# Nanobody variants against a bacterial acyl dehydratase

Target, an acyl dehydratase from the Terrabacteria group (possibly one domain): MTAAAGPLLEDFHAGDVITTMGRTIAEADLLAFVQLTGLFEELWLDAGKAARTGLYQGRLVPGYLTLSFAEGLVVLAGAMRNAVGMLGVTDVSWKAPVSVGDTIHAEVEVVEARPSAKPDRGVVRLRHRVVNQDGALVLEYFSARLIRTAAGVPS

Starting nanobody: QVQLVETGGGLVQAGGSLRLSCAASGNILEIGIMGWYRQAPGKQRELVAAIASNGITKYADSVQGRFTISRDNAKNAVYLQMNSLTPEDTAVYFCNALGLSRALGGRLVDYWGQGTQVTVSS

Predicted complex (target, then binder):
Amino acid sequence: MTAAAGPLLEDFHAGDVITTMGRTIAEADLLAFVQLTGLFEELWLDAGKAARTGLYQGRLVPGYLTLSFAEGLVVLAGAMRNAVGMLGVTDVSWKAPVSVGDTIHAEVEVVEARPSAKPDRGVVRLRHRVVNQDGALVLEYFSARLIRTAAGVPS
Amino acid sequence: QVQLVETGGGLVQAGGSLRLSCAASGNILEIGIMGWYRQAPGKQRELVAAIASNGITKYADSVQGRFTISRDNAKNAVYLQMNSLTPEDTAVYFCNALGLSRALGGRLVDYWGQGTQVTVSS
């Protein structure tokens, strides 16, 4: 018989907070991400151009890099081991610029955990707050996921 | 020490063609993105075309369909075929590479060439 690793629907309660580990955005991460995605914008391809605006220090990263890394941090925290699907990501707001060398982590609040029509899974809604090394909020978004219930765990 | 050396510039009549070449040499750990920028007198430097090591490209709207960027990863070289040239294409063209510096412990660095003049007469 096998037991599920990680939290099931019944383990998520509104108001619970998951705090992830930090991740420093490396120079190689930016190069790989822009090549993979094709996000060829001069703000991160030409650091001199970004510096000339007077608004940023260092080499900026795409907002979608920050979002992707924030999701990776949630996965690495172990909270999504029983997730069976992503239902949506909403209300994505980039609050502050992020540059190579910044360290981000996520503070993830359970907004809602509810049963679905199927007894083997339910819905967890999460509020994600991504903060940098200075404690500044850089990204906020909501996600909704299908999570396996205890009834859905194979015996 | 990393050098980018451009060749192929010159004077050409409107409607003509030129091919720019650039090779990167020196203590480079990895070059990911190579490209061409241009600067006309009194204007800011602008991107003309870029190409990633996996072949994904981007072109400025003003050159789409007329210019073709390509690269040779083994030589760390990038090429710009410029067709149907107009006087508005007159500028200094700079080779650019975005890469990880071996001498700087893998830091990401913008490398720039000295530039090559392209002049298109009417």

The site combined a helical stretch of the target (Glu27, Ala28, Leu31, Val34, Gln35) with a loop (Phe40, Glu41, Glu42, Leu45, Asp46) and nearby Arg59. The binder's CDR2 covered Gln35 and Phe40, CDR1 lay against Leu31, and CDR3 reached from Glu27 to Leu45 and Arg59. Framework residues met target Glu42 and Asp46.

Numbering is sequential along each chain and follows no antibody scheme. Every structure and binding outcome described here was computed, and none was measured. Each variant was built on and compared with the best design so far, called the reference.

## 1. A52G

Binder Ala52 in CDR2 rested against target Gln35 and Phe40. Under A52G, predicted affinity rose, and the variant became the reference. Gly52 only grazed those residues, so added contact did not explain the gain. Removing the methyl group may have eased crowding or freed the backbone.

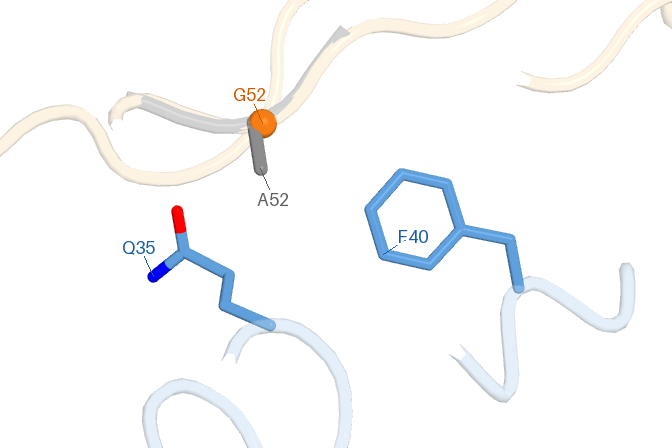
A52G beside target Gln35 and Phe40, with the old side chain gray, the new residue orange and target residues blue. Throughout, dashed lines are the polar contacts of just the one model drawn; a bond that most other predictions lack is treated as absent in the text.

## 2. G52K/I56L/R107L

Binder Gly52 and Ile56 lightly touched target Gln35 and Phe40, with Ile56 also near Gly38, while binder Arg107 brushed target Glu27. Relative to the reference, these replacements made the predicted interaction much weaker. No reliable pose emerged. Lysine may have been too bulky at position 52, although its effect was not isolated.

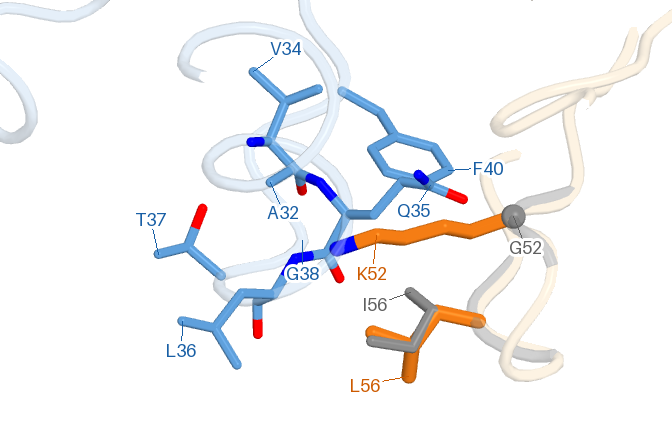
G52K and I56L laid onto the reference pose, near target Gln35, Gly38 and Phe40.

## 3. G32P

Binder Gly32 in CDR1 made marginal contact with target Leu31 and Gln35. The modelled interaction of the G32P variant lost strength against the reference. Pro32 settled against Leu31, but binder Asn54 lost its hydrogen bond to the Gln35 backbone, and binder Leu100 left target Ala28. The rigid ring may have shifted the neighbouring loops in this background.

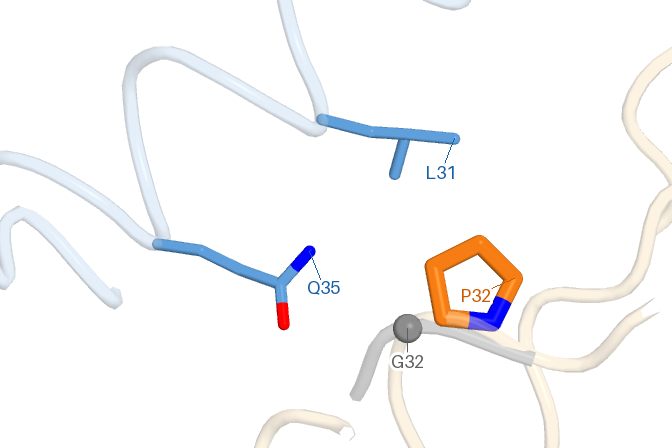
G32P beside target Leu31 and Gln35.

## 4. I33T/L98Y/G106R

Binder Ile33 contacted target Leu31, Gln35 and Phe40, binder Leu98 lay against target Leu31 and Leu45, and binder Gly106 skimmed target Glu27. With these replacements, predicted affinity fell sharply, and the binder could not be placed with confidence. A smaller polar residue at 33 and a bulky ring at 98 plausibly disrupted the hydrophobic contact, though no single replacement could be blamed.

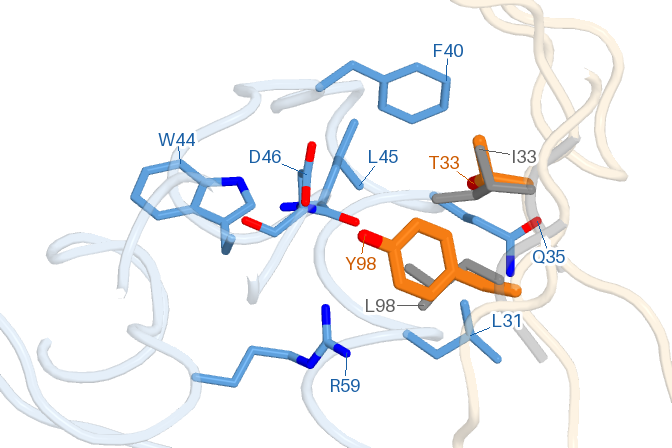
I33T and L98Y laid onto the reference pose, near target Leu31, Phe40 and Leu45.

## 5. D110Y

Binder Asp110 in CDR3 formed a salt bridge with target Arg59 and a hydrogen bond to the Ala47 backbone, while sitting near the like-charged Asp46. D110Y made the predicted interaction weaker than the reference's.

Tyr110 lay against target Leu45 and Asp46 and hydrogen-bonded to the Leu45 backbone. Binder Ile33 and Tyr37 also gained contacts. However, the Arg59 bridge disappeared, as did binder Arg45's bridge to target Asp46 and binder Leu47's backbone bond to target Glu42. Those losses probably outweighed the gains.

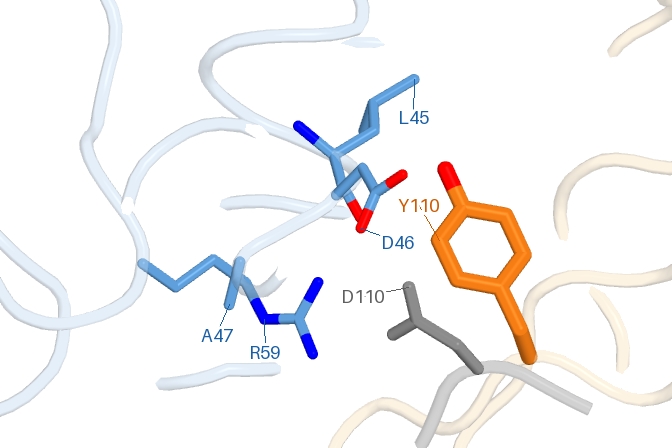
D110Y among target Leu45, Asp46, Ala47 and Arg59.

## 6. G32P/I56L/L108I

Binder Gly32 and Ile56 touched the target only lightly, whereas binder Leu108 nestled against target Glu27, Leu31 and Arg59. This variant's predicted interaction gained strength over the reference, and all three replacements were carried forward.

Pro32 met target Leu31, Leu56 engaged target Phe40, and Ile108 kept leucine's partners while making a backbone hydrogen bond to Glu27. Binder Ile33 traded target Gln35 for Val34 and Leu45, binder Asn54 added a backbone bond to Gln35, and binder Asp110 drew away from target Asp46 and Ala47. Because proline alone had been unfavorable, the gain seemed to require one or both accompanying replacements.

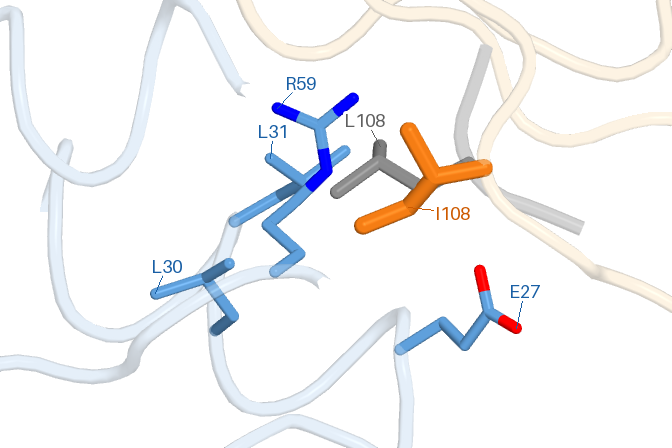
L108I beside target Glu27, Leu30, Leu31 and Arg59.

## 7. G52H

Binder Gly52 still only grazed target Gln35 and Phe40. Under G52H, computed affinity dropped steeply. There was no dependable pose to inspect, but an imidazole ring probably needed more room than CDR2 had here.

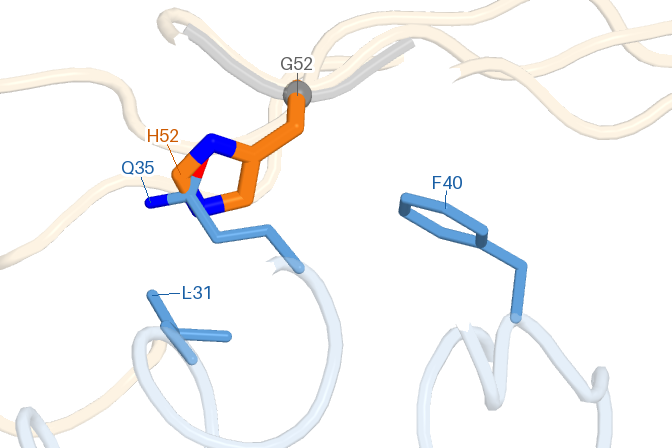
G52H laid onto the reference pose, near target Leu31, Gln35 and Phe40.

## 8. G52S

Serine replaced the same binder glycine, next to target Gln35 and Phe40. Relative to the reference, G52S made the predicted interaction far weaker and left the pose uncertain. Alanine had been accommodated in the starting design, so serine's slightly greater size, or a hydroxyl buried without a partner, may have been responsible.

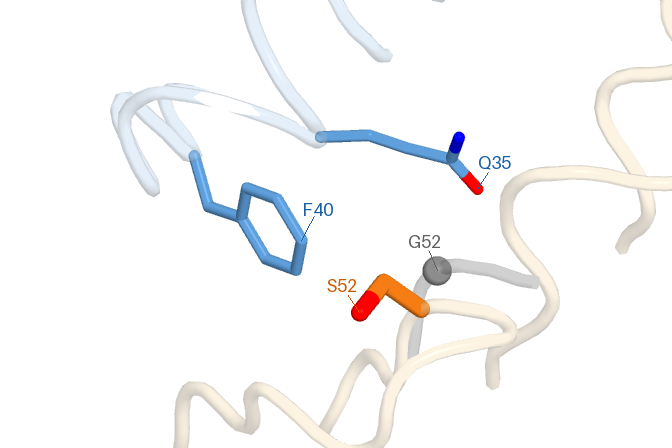
G52S beside target Gln35 and Phe40.

## 9. G106D/R107L/I108M

All three CDR3 residues touched target Glu27, Gly106 only faintly, and Ile108 also reached target Leu31 and Arg59. The variant's modelled interaction lost much of the reference's strength, with no trustworthy pose. Adding an acid and removing a base beside Glu27 could have caused repulsion, although the flexible methionine may also have contributed.

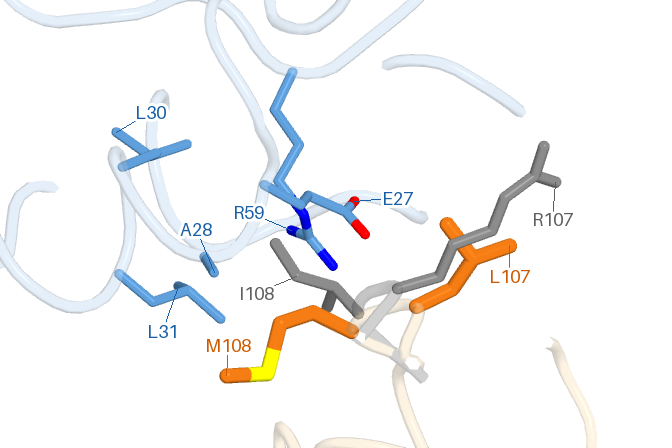
I108M and R107L near target Glu27, Leu31 and Arg59.

## 10. I33V

Binder Ile33 spanned a hydrophobic patch formed by target Leu31, Val34, Phe40 and Leu45. Under I33V, predicted affinity declined. Val33 retained only Phe40. Elsewhere, binder Leu56 gained target Gly38, and binder Asn54 lost its packing against Gln35. Valine, one carbon smaller, apparently could not reach across the patch.

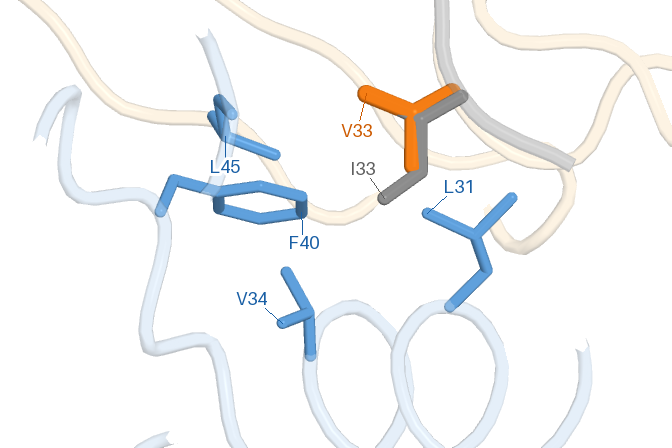
I33V among target Leu31, Val34, Phe40 and Leu45.

## 11. N54D/R107G/I108L

Binder Asn54 hydrogen-bonded to target Gln35, while binder Arg107 and Ile108 lay against target Glu27, with Ile108 also meeting Leu31 and Arg59. The replacements made the computed interaction much weaker than the reference's, and no pose was convincing. Aspartate lacks asparagine's side-chain hydrogen-bond donor, and glycine removed a positive charge near Glu27, so either may have mattered. Leu108, present in earlier references, seemed a less likely main cause.

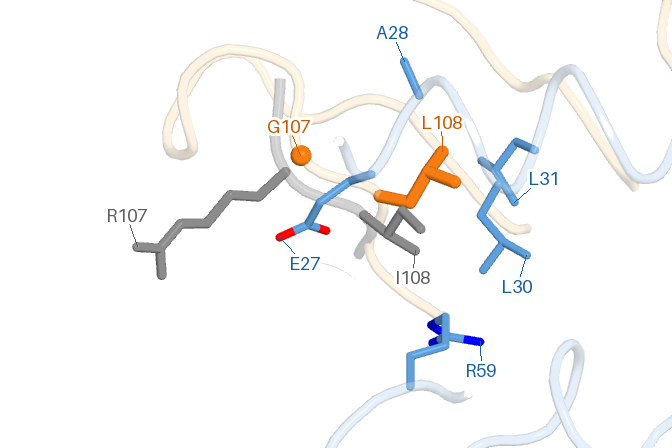
I108L and R107G laid onto the reference pose, near target Glu27, Leu31 and Arg59.

## 12. I33K/T57S/L98T

Binder Ile33 and Leu98 shared target Leu31 and Leu45, Ile33 also covered Val34 and Phe40, and binder Thr57 brushed Phe40. The variant's predicted interaction weakened greatly against the reference, leaving its placement unresolved. A charge in the hydrophobic patch and a shorter, polar neighbour were plausible causes, but their effects were not separated.

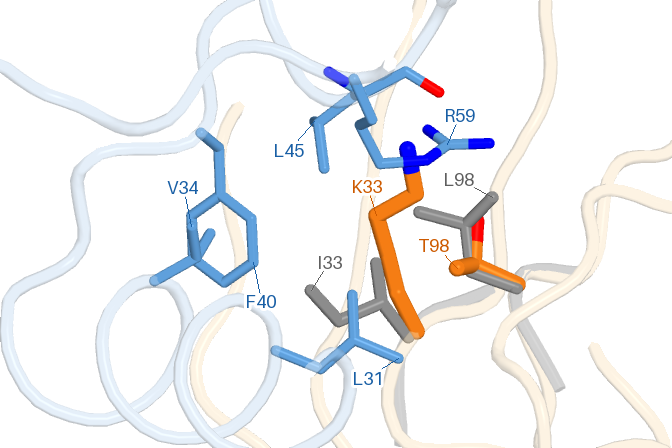
I33K and L98T laid onto the reference pose, near target Leu31, Val34, Phe40 and Leu45.

## 13. D110A

Binder Asp110 held its salt bridge with target Arg59. Under D110A, modelled affinity moved downward. Ala110 scarcely reached Arg59, and binder Asn54 lost its packing against target Gln35. Since both a small and a large uncharged residue had fared worse here, the charge pair seemed to be what mattered.

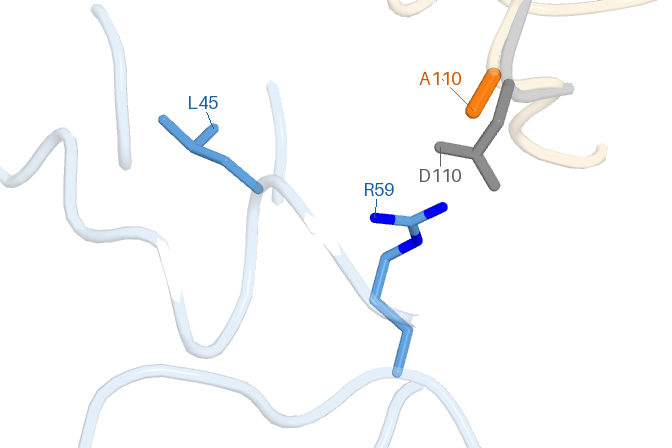
D110A beside target Leu45 and Arg59.

## 14. A50V

Binder Ala50 in CDR2 sat against target Phe40. Relative to the reference, A50V made the predicted interaction neither clearly stronger nor weaker, and alanine was kept. Val50 touched the same ring without finding another partner, which suggested room for a little more bulk but no reward for it.

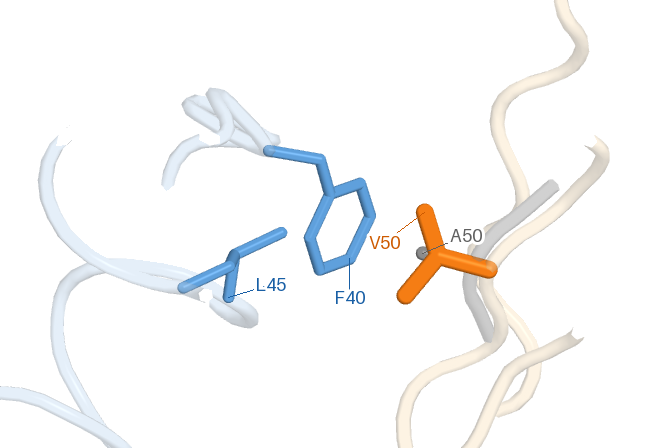
A50V beside target Phe40 and Leu45.

## 15. P32G

Binder Pro32, which rested on target Leu31, was returned to glycine. The variant's computed interaction lost strength against the reference. Gly32 only skimmed Leu31 and Gln35. Despite new contacts for binder Ile33 and Ile108, binder Ala50 left target Phe40, and binder Asn54 lost packing and a backbone bond to Gln35. Proline was thus favored alongside Leu56 and Ile108 but not without them, perhaps because the loops seated differently.

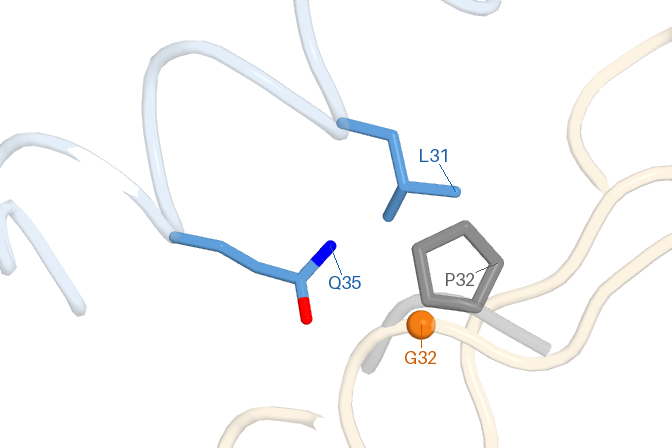
P32G beside target Leu31 and Gln35.

## 16. L29S/P32T/R107K

Binder Leu29 had no consistent target contact, while binder Pro32 and Arg107 leaned on target Leu31 and Glu27, respectively. With these replacements, predicted affinity moved upward, and the variant became the reference.

Thr32 contacted both Leu31 and Gln35, and Lys107 added a salt bridge with Glu27. Ser29 still lacked a steady partner, and binder Ile33 lost Leu31. The new charge pair and broader contact at 32 were plausible contributors, though neither was tested alone.

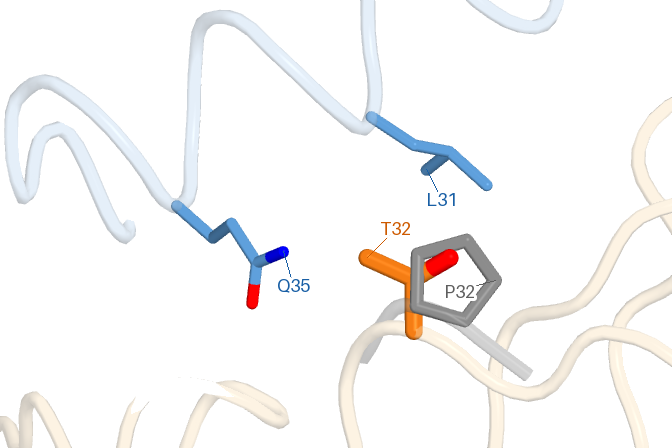
P32T beside target Leu31 and Gln35.

## 17. L100N/K107V/D110Y

Binder Leu100 covered target Glu27, Ala28 and Leu31, while binder Lys107 and Asp110 paired with target Glu27 and Arg59, respectively. Relative to the reference, the replacements made the predicted interaction far weaker, with no reliable pose. Removing both CDR3 salt bridges while making a hydrophobic contact polar probably cost too much at once.

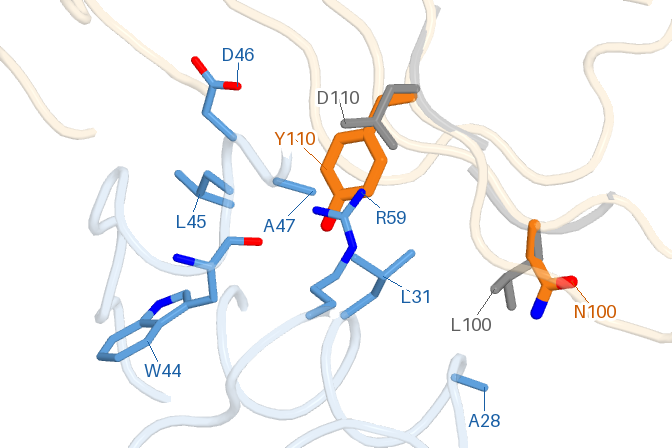
D110Y and L100N laid onto the reference pose, near target Ala28, Leu31, Asp46 and Arg59.

## The best design

Variant 16 was the best overall: QVQLVETGGGLVQAGGSLRLSCAASGNISEITIMGWYRQAPGKQRELVAAIGSNGLTKYADSVQGRFTISRDNAKNAVYLQMNSLTPEDTAVYFCNALGLSRALGGKIVDYWGQGTQVTVSS

It differed from the start by L29S/G32T/A52G/I56L/R107K/L108I. Its predicted binding was far better than the starting nanobody's, and the interface was modelled with moderate confidence.

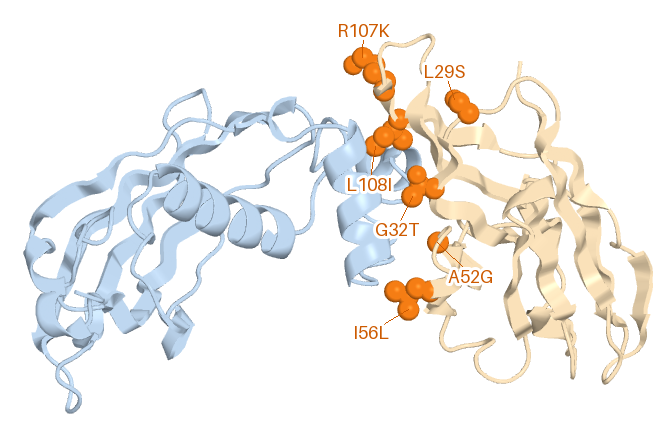
The whole final complex, with the target pale blue, the binder pale orange and side chains that differ from the start as orange spheres.

## What this target wants from a binder

The predictions favored hydrophobic coverage of target Leu31, Val34, Phe40 and Leu45, supplied by binder Ile33, Leu56, Leu98, Leu100 and Ile108. Isoleucine outperformed valine at 33, while position 50 accepted alanine or valine. Glycine was preferred at 52, beside Ser53 and Asn54, which hydrogen-bonded to target Gln35. The preference at 32 depended on context, with threonine in the best combination.

Around this core, the favored design paired opposite charges: binder Lys107 with target Glu27, binder Asp110 with target Arg59, binder Lys58 with target Glu41, and binder Arg45 with target Asp46. Of these, only Asp110 was tested by single replacements.

The predictions argued against anything larger than alanine at 52, shortening Ile33, or removing the acid at 110. Less specifically, they disfavored combinations that put polar residues at 33, 98 or 100, or that removed the positive charge at 107.